The surface this binder covers on the PBZ-type domain-containing protein of Panheteroptera is a patch of helices with exposed hydrophobic side chains, bordered by a long loop and several charged residues. The binder is a 65-residue minibinder with two helices.

Target sequence: MEKSDKLDCKYGANCYQKNPQHHQKYKHPERHDETDSSPKRARTDGEGLECRHDTSKEIEDRIEIEKLPSDPKEKIKSLFLLDMPQDFFDFFEFCRTLSTKPKKALAAVGLHLVGPFDVLDGELKDCTKEEALRHYRYFYDPPEFQTVLKGLDKTGEHYGYYRDDPQEPPCFVGYNEAEKGCTITIVAENLFGALNYHLEKIKKTADPFKKMQIQKIQTSLSKKAKTDQIKLEEVTPEIRKRRSHIVTKTFHGAGIVVPYDKKTQLGYRELAMNDKDLKKVLKTLCNADSESERTSGWSQLQPVITFSNIACDEYDFGTSLELGINLFCQGAEILHKTAIQQLTTAYALLNRREFIDIIKAHLAHRTKNLSELNTIAL

Starting binder: MEEELRRILEAYYERRREIMEAYYALLEGGPEASLRELMVVRRELYEAYRRAAEEVMEVIRRYQR

Backbone model:
């Protein structure tokens, strides 16, 4: 008997109906665990990913660069799983008008084009799928953040596209300083606006020679923006629109957007622990000097994990996403397994599966040492 | 602390099971369950969650000094 004979449920994926007769009579978008909503046991033993030693999987994931599509858009998608917005390509061409070496066109103002720009200009090495996904990913870069401009090495400053959903265009360009922490600052809607932000920032402390170099680029930028009607301001209508849809800011401050119904409050609920208390529990756990202290820290965190899993069973997927992002932002390796578990569940239920591949790749070889930043560029 | 947290979670799971049994009973009525009835069950689930979370936090704060 075909399931296509079923009537659509008027509640769709938001339906709380678990009655077998209802599900036999009405069709719904596929739900996780249709049998019941049992709490999922979190793993707290502090080990990394359970199957890290599978060499046969590593062989299956090999990428030969010369066998990738020749079209740059398709090559970028193959390597990094994400489509670039139009301003990415326009920005590269703008840099080409400034220098015969576009990736270094902004070196005088302390910026280099990196990440997916390495596909447009430069040579790439053969790699694994995981190595490609780690390309120019700084320590605090969540899956939503993709680095495209590198700044000063000593601070680890960099700019990246931020997108809430891997199937959608970026919402903004963010800024992070990897040496200072996880904070992501929203700086512009596009790369031209991000360049404008950067130039104004460095201008404040620049000597006269540097100010002249800045002004030369500012003049070219202003002309380009006027000609093509590019928004350079930090806060645009689209950025304000996203702000109204943020369910929580998270530790990095850029917030998360999930499907959310304000009437029913379906899609997100508060974590069992507020940010202050959660940070205190994580400090205790991550700084533990004894097995007793470590066990106490895990015992305090475990209810937050348990309630987050229950929230997901009740269709509040944003709650597990928040917890996973916050654990990632704290950064301690002892949290990686729990962060991946929360993020994998949330991203799968939100249909953001590319971010699962990205977070697993990142946390498998996460480095805080900026001189060892992962790259597939030669 | 673990014993206190365990008792809170056990009470919460029991309460949640009761609410879910009522929810499954509504689902046995097929399409006749109204959006209003389903929203009441969701509110009860959320309130049980919030109460348990508050009790957990009271215990944890005592142990954090």
């Amino acid at each position: 008997m075909e399931k296509s004979d079923k009537l659509d449920c008027k509640y769709g994926a938001n339906c709380y109906q678990k009655n077998p007769q209802h599900h036999q009579k009405y069709k719904h978008p596929e739900r996780h665990d249709e049998t019941d909503s049992s709490p999922k046991r979190a793993r707290t033993d502090g080990e990394g990913l359970e199957c890290r030693h599978d060499t046969s999987k590593e062989i299956e994931d090999r990428i030969e660069i010369e066998k990738l599509p020749s079209d740059p858009k398709e090559k970028i998608k193959s390597l990094f799983l994400l489509d670039m917005p139009q301003d990415f390509f326009d920005f590269f061409e703008f840099c080409r008008t400034l220098s015969t070496k576009p990736k270094k066109a902004l070196a005088a103002v302390g910026l280099h084009l990196v990440g997916p720009f390495d596909v447009l200009d430069g040579e790439l090495k053969d790699c694994t799928k995981e190595e490609a996904l780690r390309h120019y990913r700084y320590f605090y870069d969540p899956p939503e953040f993709q680095t495209v401009l590198k700044g000063l090495d000593k601070t680890g400053e960099h700019y990246g596209y931020y997108r809430d959903d891997p199937q959608e265009p970026p919402c903004f360009v963010g800024y992070n300083e990897a040496e200072k922490g996880c904070t992501i600052t929203i700086v512009a809607e596009n790369l031209f606006g991000a360049l404008n932000y950067h130039l104004e920032k460095i201008k404040k402390t620049a000597d006269p020679f540097k100010k002249m170099q800045i002004q030369k680029i500012q003049t070219s930028l202003s002309k380009k923006a006027k000609t093509d009607q590019i928004k350079l301001e930090e806060v645009t209508p689209e950025i304000r629109k996203r702000r109204s849809h943020i369910v929580t800011k998270t530790f990095h401050g850029a917030g998360i957007v999930v499907p959310y119904d304000k009437k029913t409050q379906l899609g997100y609920r508060e974590l069992a622990m507020n940010d202050k208390d959660l940070k205190k529990v994580l400090k205790t756990l991550c700084n533990a000097d004894s097995e007793s202290e470590r066990t106490s820290g895990w015992s305090q965190l475990q209810p937050v994990i348990t309630f987050s899993n229950i929230a997901c069973d009740e269709y509040d997927f944003g709650t597990s996403l928040e917890l996973g992002i916050n654990l990632f932002c704290q950064g301690a390796e002892i949290l990686h397994k729990t962060a991946i578990q929360q993020l994998t569940t949330a991203y799968a239920l939100l249909n953001r599966r590319e971010f699962i591949d990205i977070i697993k790749a990142h946390l498998a070889h996460r480095t805080k040492n900026l001189s060892e930043l992962n790259t597939i560029a030669l | 602390m673990e014993e206190e947290l365990r008792r809170i979670l056990e009470a919460y799971y029991e309460r949640r099971r009761e609410i879910m049994e009522a929810y499954y009973a509504l689902l046995e009525g097929g399409p006749e369950a109204s959006l209003r009835e389903l929203m009441v069950v969701r509110r009860e689930l959320y309130e049980a969650y919030r109460r348990a979370a508050e009790e957990v936090m009271e215990v944890i704060r005592r142990y954090q000094r």

Every structure and outcome here is computed, and none is measured. Each mutant is built on and compared with the parent, the best design so far. Replacements are always in the binder.

L35E puts an acid on helix 2, where the leucine has no steady target contact. The predicted verdict is neutral, and the parent stays. The glutamate only grazes target K263, probably too loosely for their opposite charges to matter.

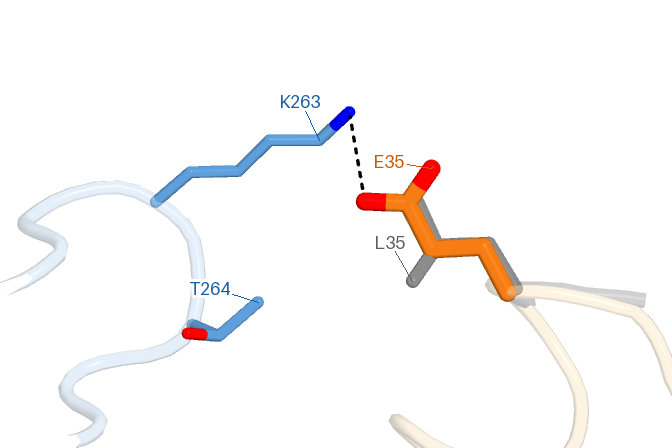
L35E near target K263 and T264, with the parent overlaid on the new pose (old side chain gray, new one orange, target residues blue). The close-ups each come from a single predicted structure, whose polar contacts are dashed; only those that persist from model to model count as bonds in the text.

In E2D+L27Q+A33V+Q64M, the old E2 hydrogen-bonds to target S299, while Q64 rests on target K280 and hydrogen-bonds to Q300. Binder L27 and A33 have no regular partners. Versus the parent, this mutant is predicted to be the stronger binder, and all four replacements carry forward. D2 keeps its hydrogen bond, and M64 lies against target D277 and K280. Q27 meets target Q17 and hydrogen-bonds to H22, while V33 contacts target Y11 and forms a backbone hydrogen bond with it. Binder Y24 and E32 also reach this N-terminal region of the target. The wider footprint may explain the gain, but no single replacement can be credited.

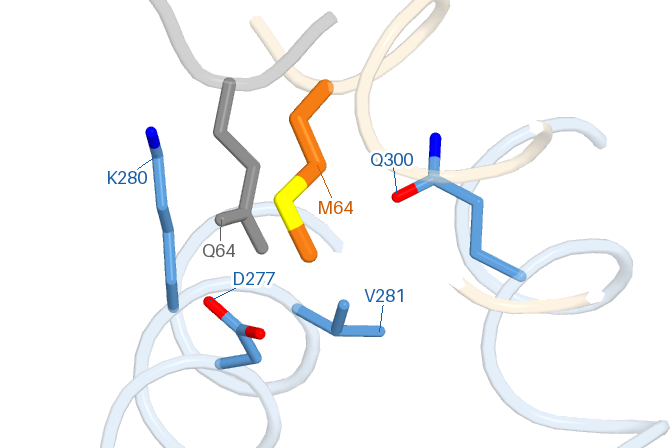
Q64M beside target D277, K280, V281 and Q300.

Y12M replaces a helix 1 ring that lies on target F307 and I310. Predicted affinity is about retained, and the parent is kept. The pose shifts, but methionine covers the same two residues, suggesting that hydrophobic bulk here need not be aromatic.

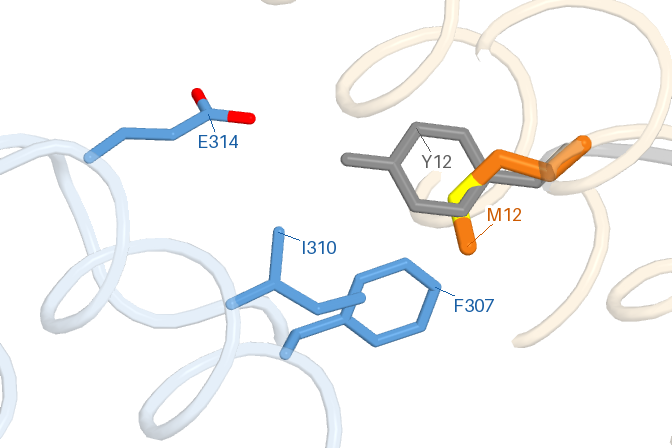
Y12M with target F307, I310 and E314.

R50K changes a helix 2 arginine that just brushes target E270, L271 and A272. Binding is expected to stay level, so the parent stands. The pose shifts and lysine finds no lasting partner, as fits a peripheral position.

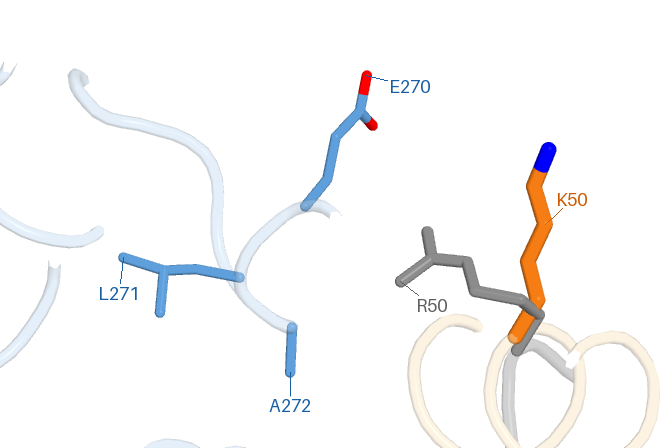
R50K near target E270, L271 and A272.

Y23E+Y24L+G30D+L38V alters the region around the turn between the helices. In the parent, Y23 contacts target Y16 and Q17, Y24 covers target Q17, K18 and N19, G30 skims target Y26, and L38 touches target Y11 and Y16. The mutant is predicted to underperform the parent by far and is dropped. It cannot be placed reliably on the target. Smaller side chains and added negative charge may both contribute, but their effects cannot be separated.

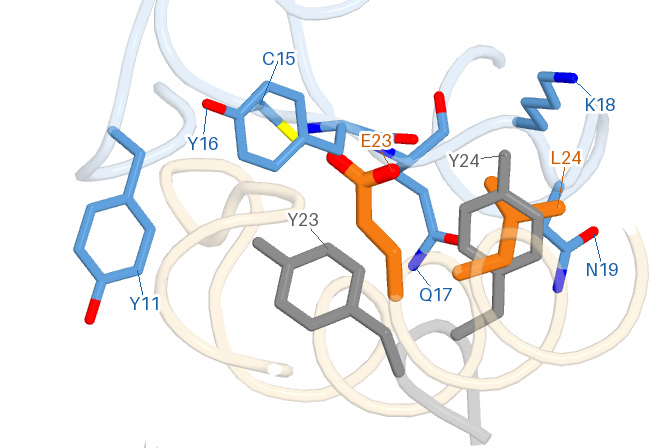
Y24L and Y23E overlaid on the parent's pose, with target Y11 and C15 through N19.

Y23F alone removes the hydroxyl from the helix 1 ring that meets target Y16 and Q17. The computed verdict is a large loss, and the parent stays. No dependable pose emerges. The hydroxyl seems to matter in this background, though the parent's contacts do not show why.

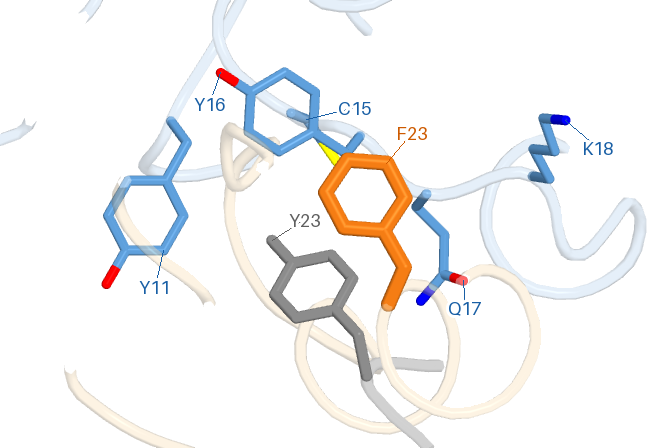
Y23F overlaid on the parent's pose, with target Y11 and C15 through K18.

D2A+R16M+E28A+M64G changes sites along the binder. D2 hydrogen-bonds to target S299, R16 forms a salt bridge with target E314 while lying near the like-charged K18, E28 grazes target N19, Q21 and K25, and M64 rests on target D277 and K280. This mutant is predicted to be a far weaker binder than the parent and is set aside. Its placement is uncertain. Losing the salt bridge, the hydrogen bond or the methionine's packing could each play a part.

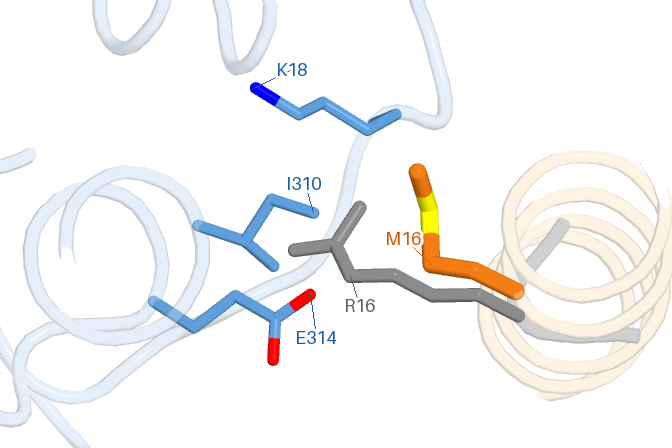
R16M with target K18, I310 and E314.

M20Q puts a polar amide on helix 1, where methionine only lightly touches target Y16. Predicted affinity is greatly diminished, and the parent is kept. No trustworthy pose results. So faint a contact does not explain the loss, though methionine may help keep its surroundings nonpolar.

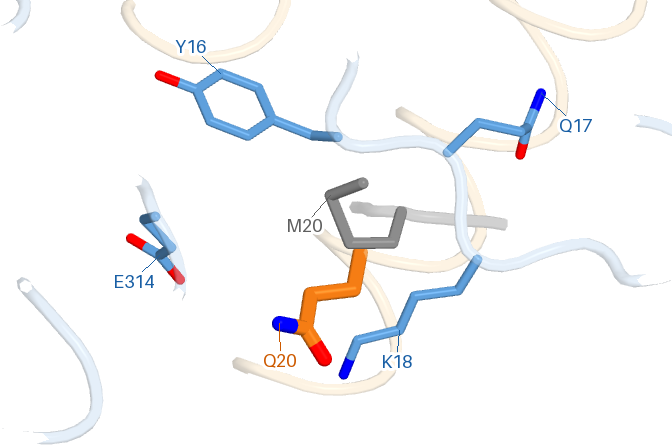
M20Q overlaid on the parent's pose, with target Y16, Q17, K18 and E314.

Y12F+Y23F+Y24R+Q27K lies entirely on helix 1. Y12 sits on target F307 and I310, while Y23, Y24 and Q27 together cover target Y16 through N19 and H22. Binding is expected to stay level with the parent, which remains. F12 keeps both hydrophobic contacts, but the other three positions disengage, and V33 no longer packs against target Y11. Y23F is thus costly alone yet tolerated in this company. Its effect apparently depends on the other replacements, and these contacts with the target's N-terminal region are not always needed.

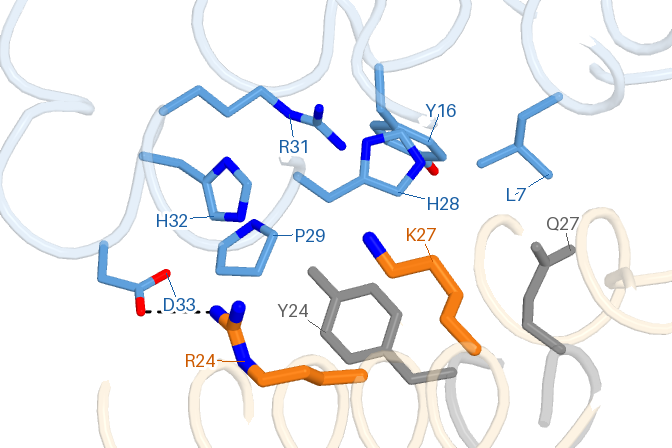
Y24R and Q27K with target L7, Y16, H28, P29 and R31 through D33.

M1V shortens the binder's first residue, which lies against target S299 and Q300. The mutant is predicted to underperform the parent and is not kept. Valine holds no steady contact, perhaps because it lacks methionine's reach. Farther away, binder S34 and L38 lose contacts with target Y11 and Y16, respectively.

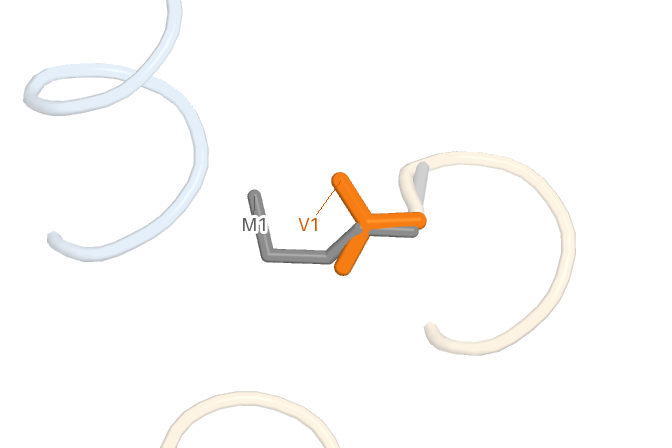
M1V with the parent overlaid on the new pose, and no target residue close enough to draw.

Y46Q replaces a helix 2 ring that leans on target R269. The predicted verdict is neutral, leaving the parent unchanged. Glutamine hydrogen-bonds to target Q265 instead, plausibly an even trade along this polar loop.

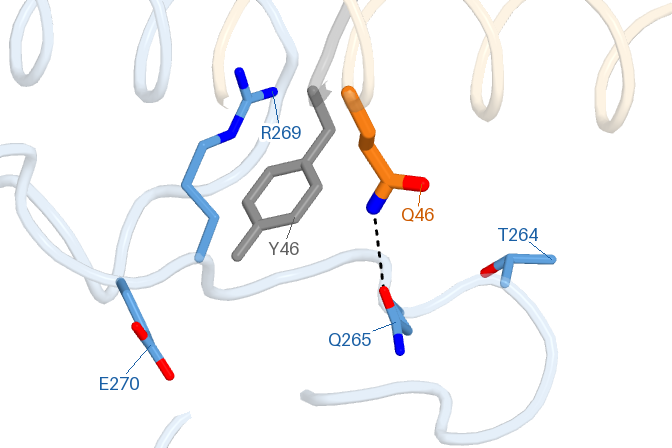
Y46Q with target T264, Q265, R269 and E270.

R16P replaces the helix 1 arginine that lies against target E314 and pairs with its charge. Versus the parent, this is predicted to be a much weaker binder, and it is discarded. No reliable pose is found. Proline both removes the salt bridge and breaks helical backbone hydrogen bonding, and either could be responsible.

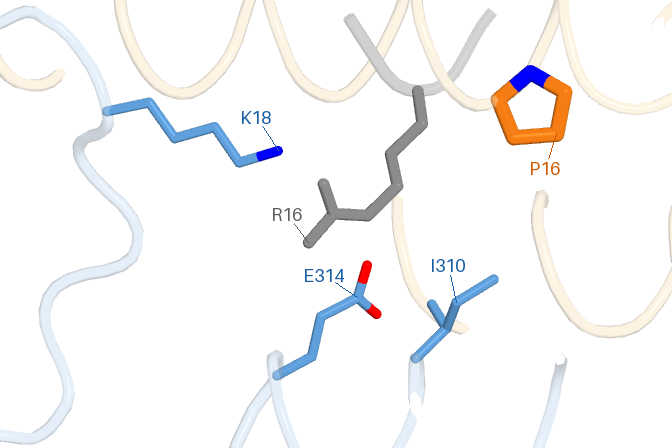
R16P overlaid on the parent's pose, with target K18, I310 and E314.

G30S+P31S+E32D+L35F changes the connecting loop and the start of helix 2. G30 and P31 skim target Y26, E32 touches target K10, and L35 makes a backbone hydrogen bond to target Y11. Predicted affinity falls sharply, and the parent stands. The binder adopts a different pose, with the three loop residues free of steady contacts and F35 against target L349 and N351. A loop loosened by losing proline, or a new ring favoring another patch, might be the cause.

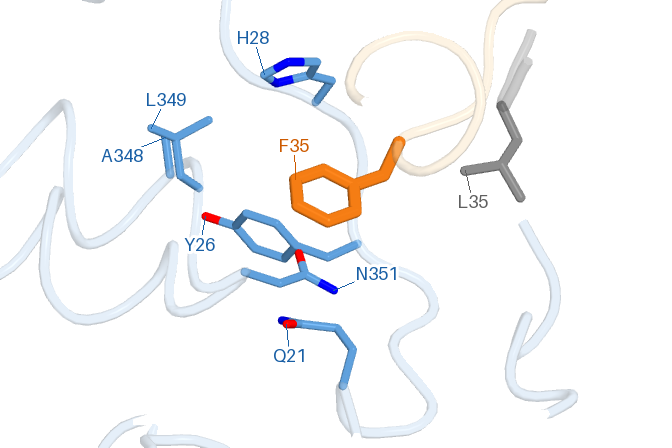
L35F with the parent overlaid on the new pose, showing target Q21, Y26, H28, A348, L349 and N351.

L9F enlarges a helix 1 leucine that touches target F307. Binding is expected to increase, and this mutant becomes the parent. Phenylalanine spans target P303, T306 and F307. Binder Y49 also gains contacts with target I310 and A311 and a hydrogen bond to the F307 backbone. The ring probably fills the hydrophobic patch more completely, outweighing losses such as the hydrogen bond from D2 to target S299.

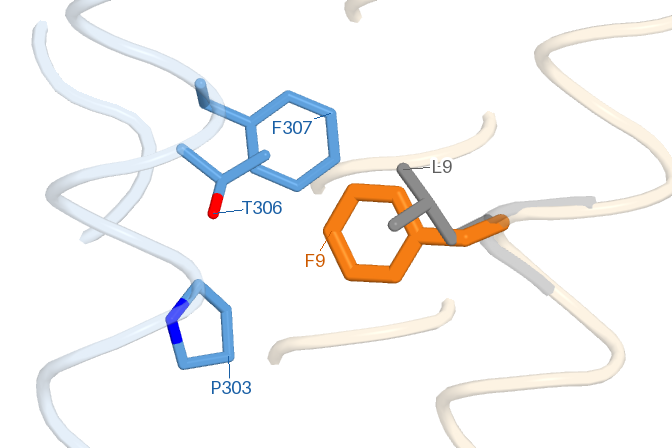
L9F with the parent overlaid on the new pose, beside target P303, T306 and F307.

R16M+R17M+L45Y+R50Y involves both helices. R16 and L45 both contact target E314, the arginine through a salt bridge. R17 has no regular partner, and R50 brushes target E270 through A272. The mutant is predicted to fall far short of the parent and is dropped. In a shifted pose, M16 meets target Y16, M17 stays free, Y45 scarcely reaches target E314, and Y50 hydrogen-bonds to the backbone of target E270. A weakened hold on E314 is a plausible cause, though it is not isolated.

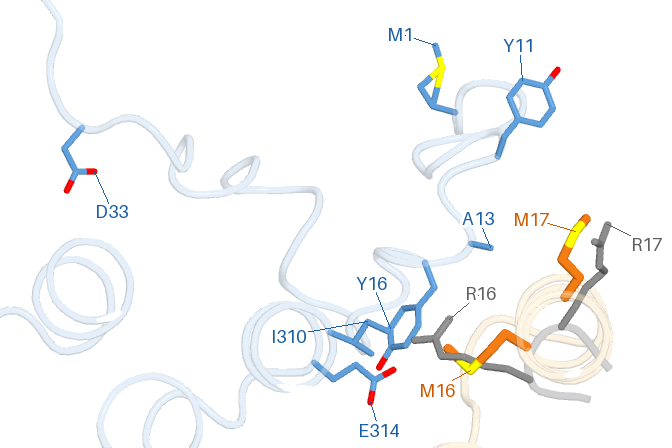
R16M and R17M with target residues including Y11, Y16, I310 and E314.

The best design overall is E2D+L9F+L27Q+A33V+Q64M. It has a confidently modelled interface and is predicted to bind far better than the starting binder.

Final binder: MDEELRRIFEAYYERRREIMEAYYALQEGGPEVSLRELMVVRRELYEAYRRAAEEVMEVIRRYMR

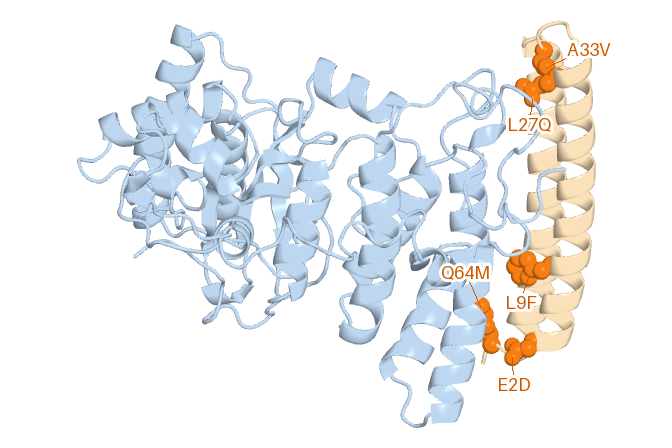
The final complex, with the target pale blue, the binder pale orange and side chains that differ from the start as orange spheres.

The predictions favor broad hydrophobic coverage of target P303, T306, F307 and I310, supplied by binder F9, Y12, Y13, Y49, A52, A53 and V56. Position 9 does better with phenylalanine than leucine, while position 12 accepts methionine and, in combination, phenylalanine. Long nonpolar side chains suit the ends of the binder: methionine beats valine at position 1, and M64, which arrives with other replacements, joins M57 and I60 on target M273.

The favored designs also match the target's acids with arginines: binder R16 with E314, R42 with D316 and R61 with D277. Only R16 is varied, and every mutant lacking it fares far worse, although none tests charge alone. L35E, Y46Q and R50K are each tolerated without benefit.

The predictions argue against proline at position 16, glutamine at position 20 and Y23F on its own. They also counsel caution with combined replacements around the binder's connecting loop, which can unsettle the whole pose.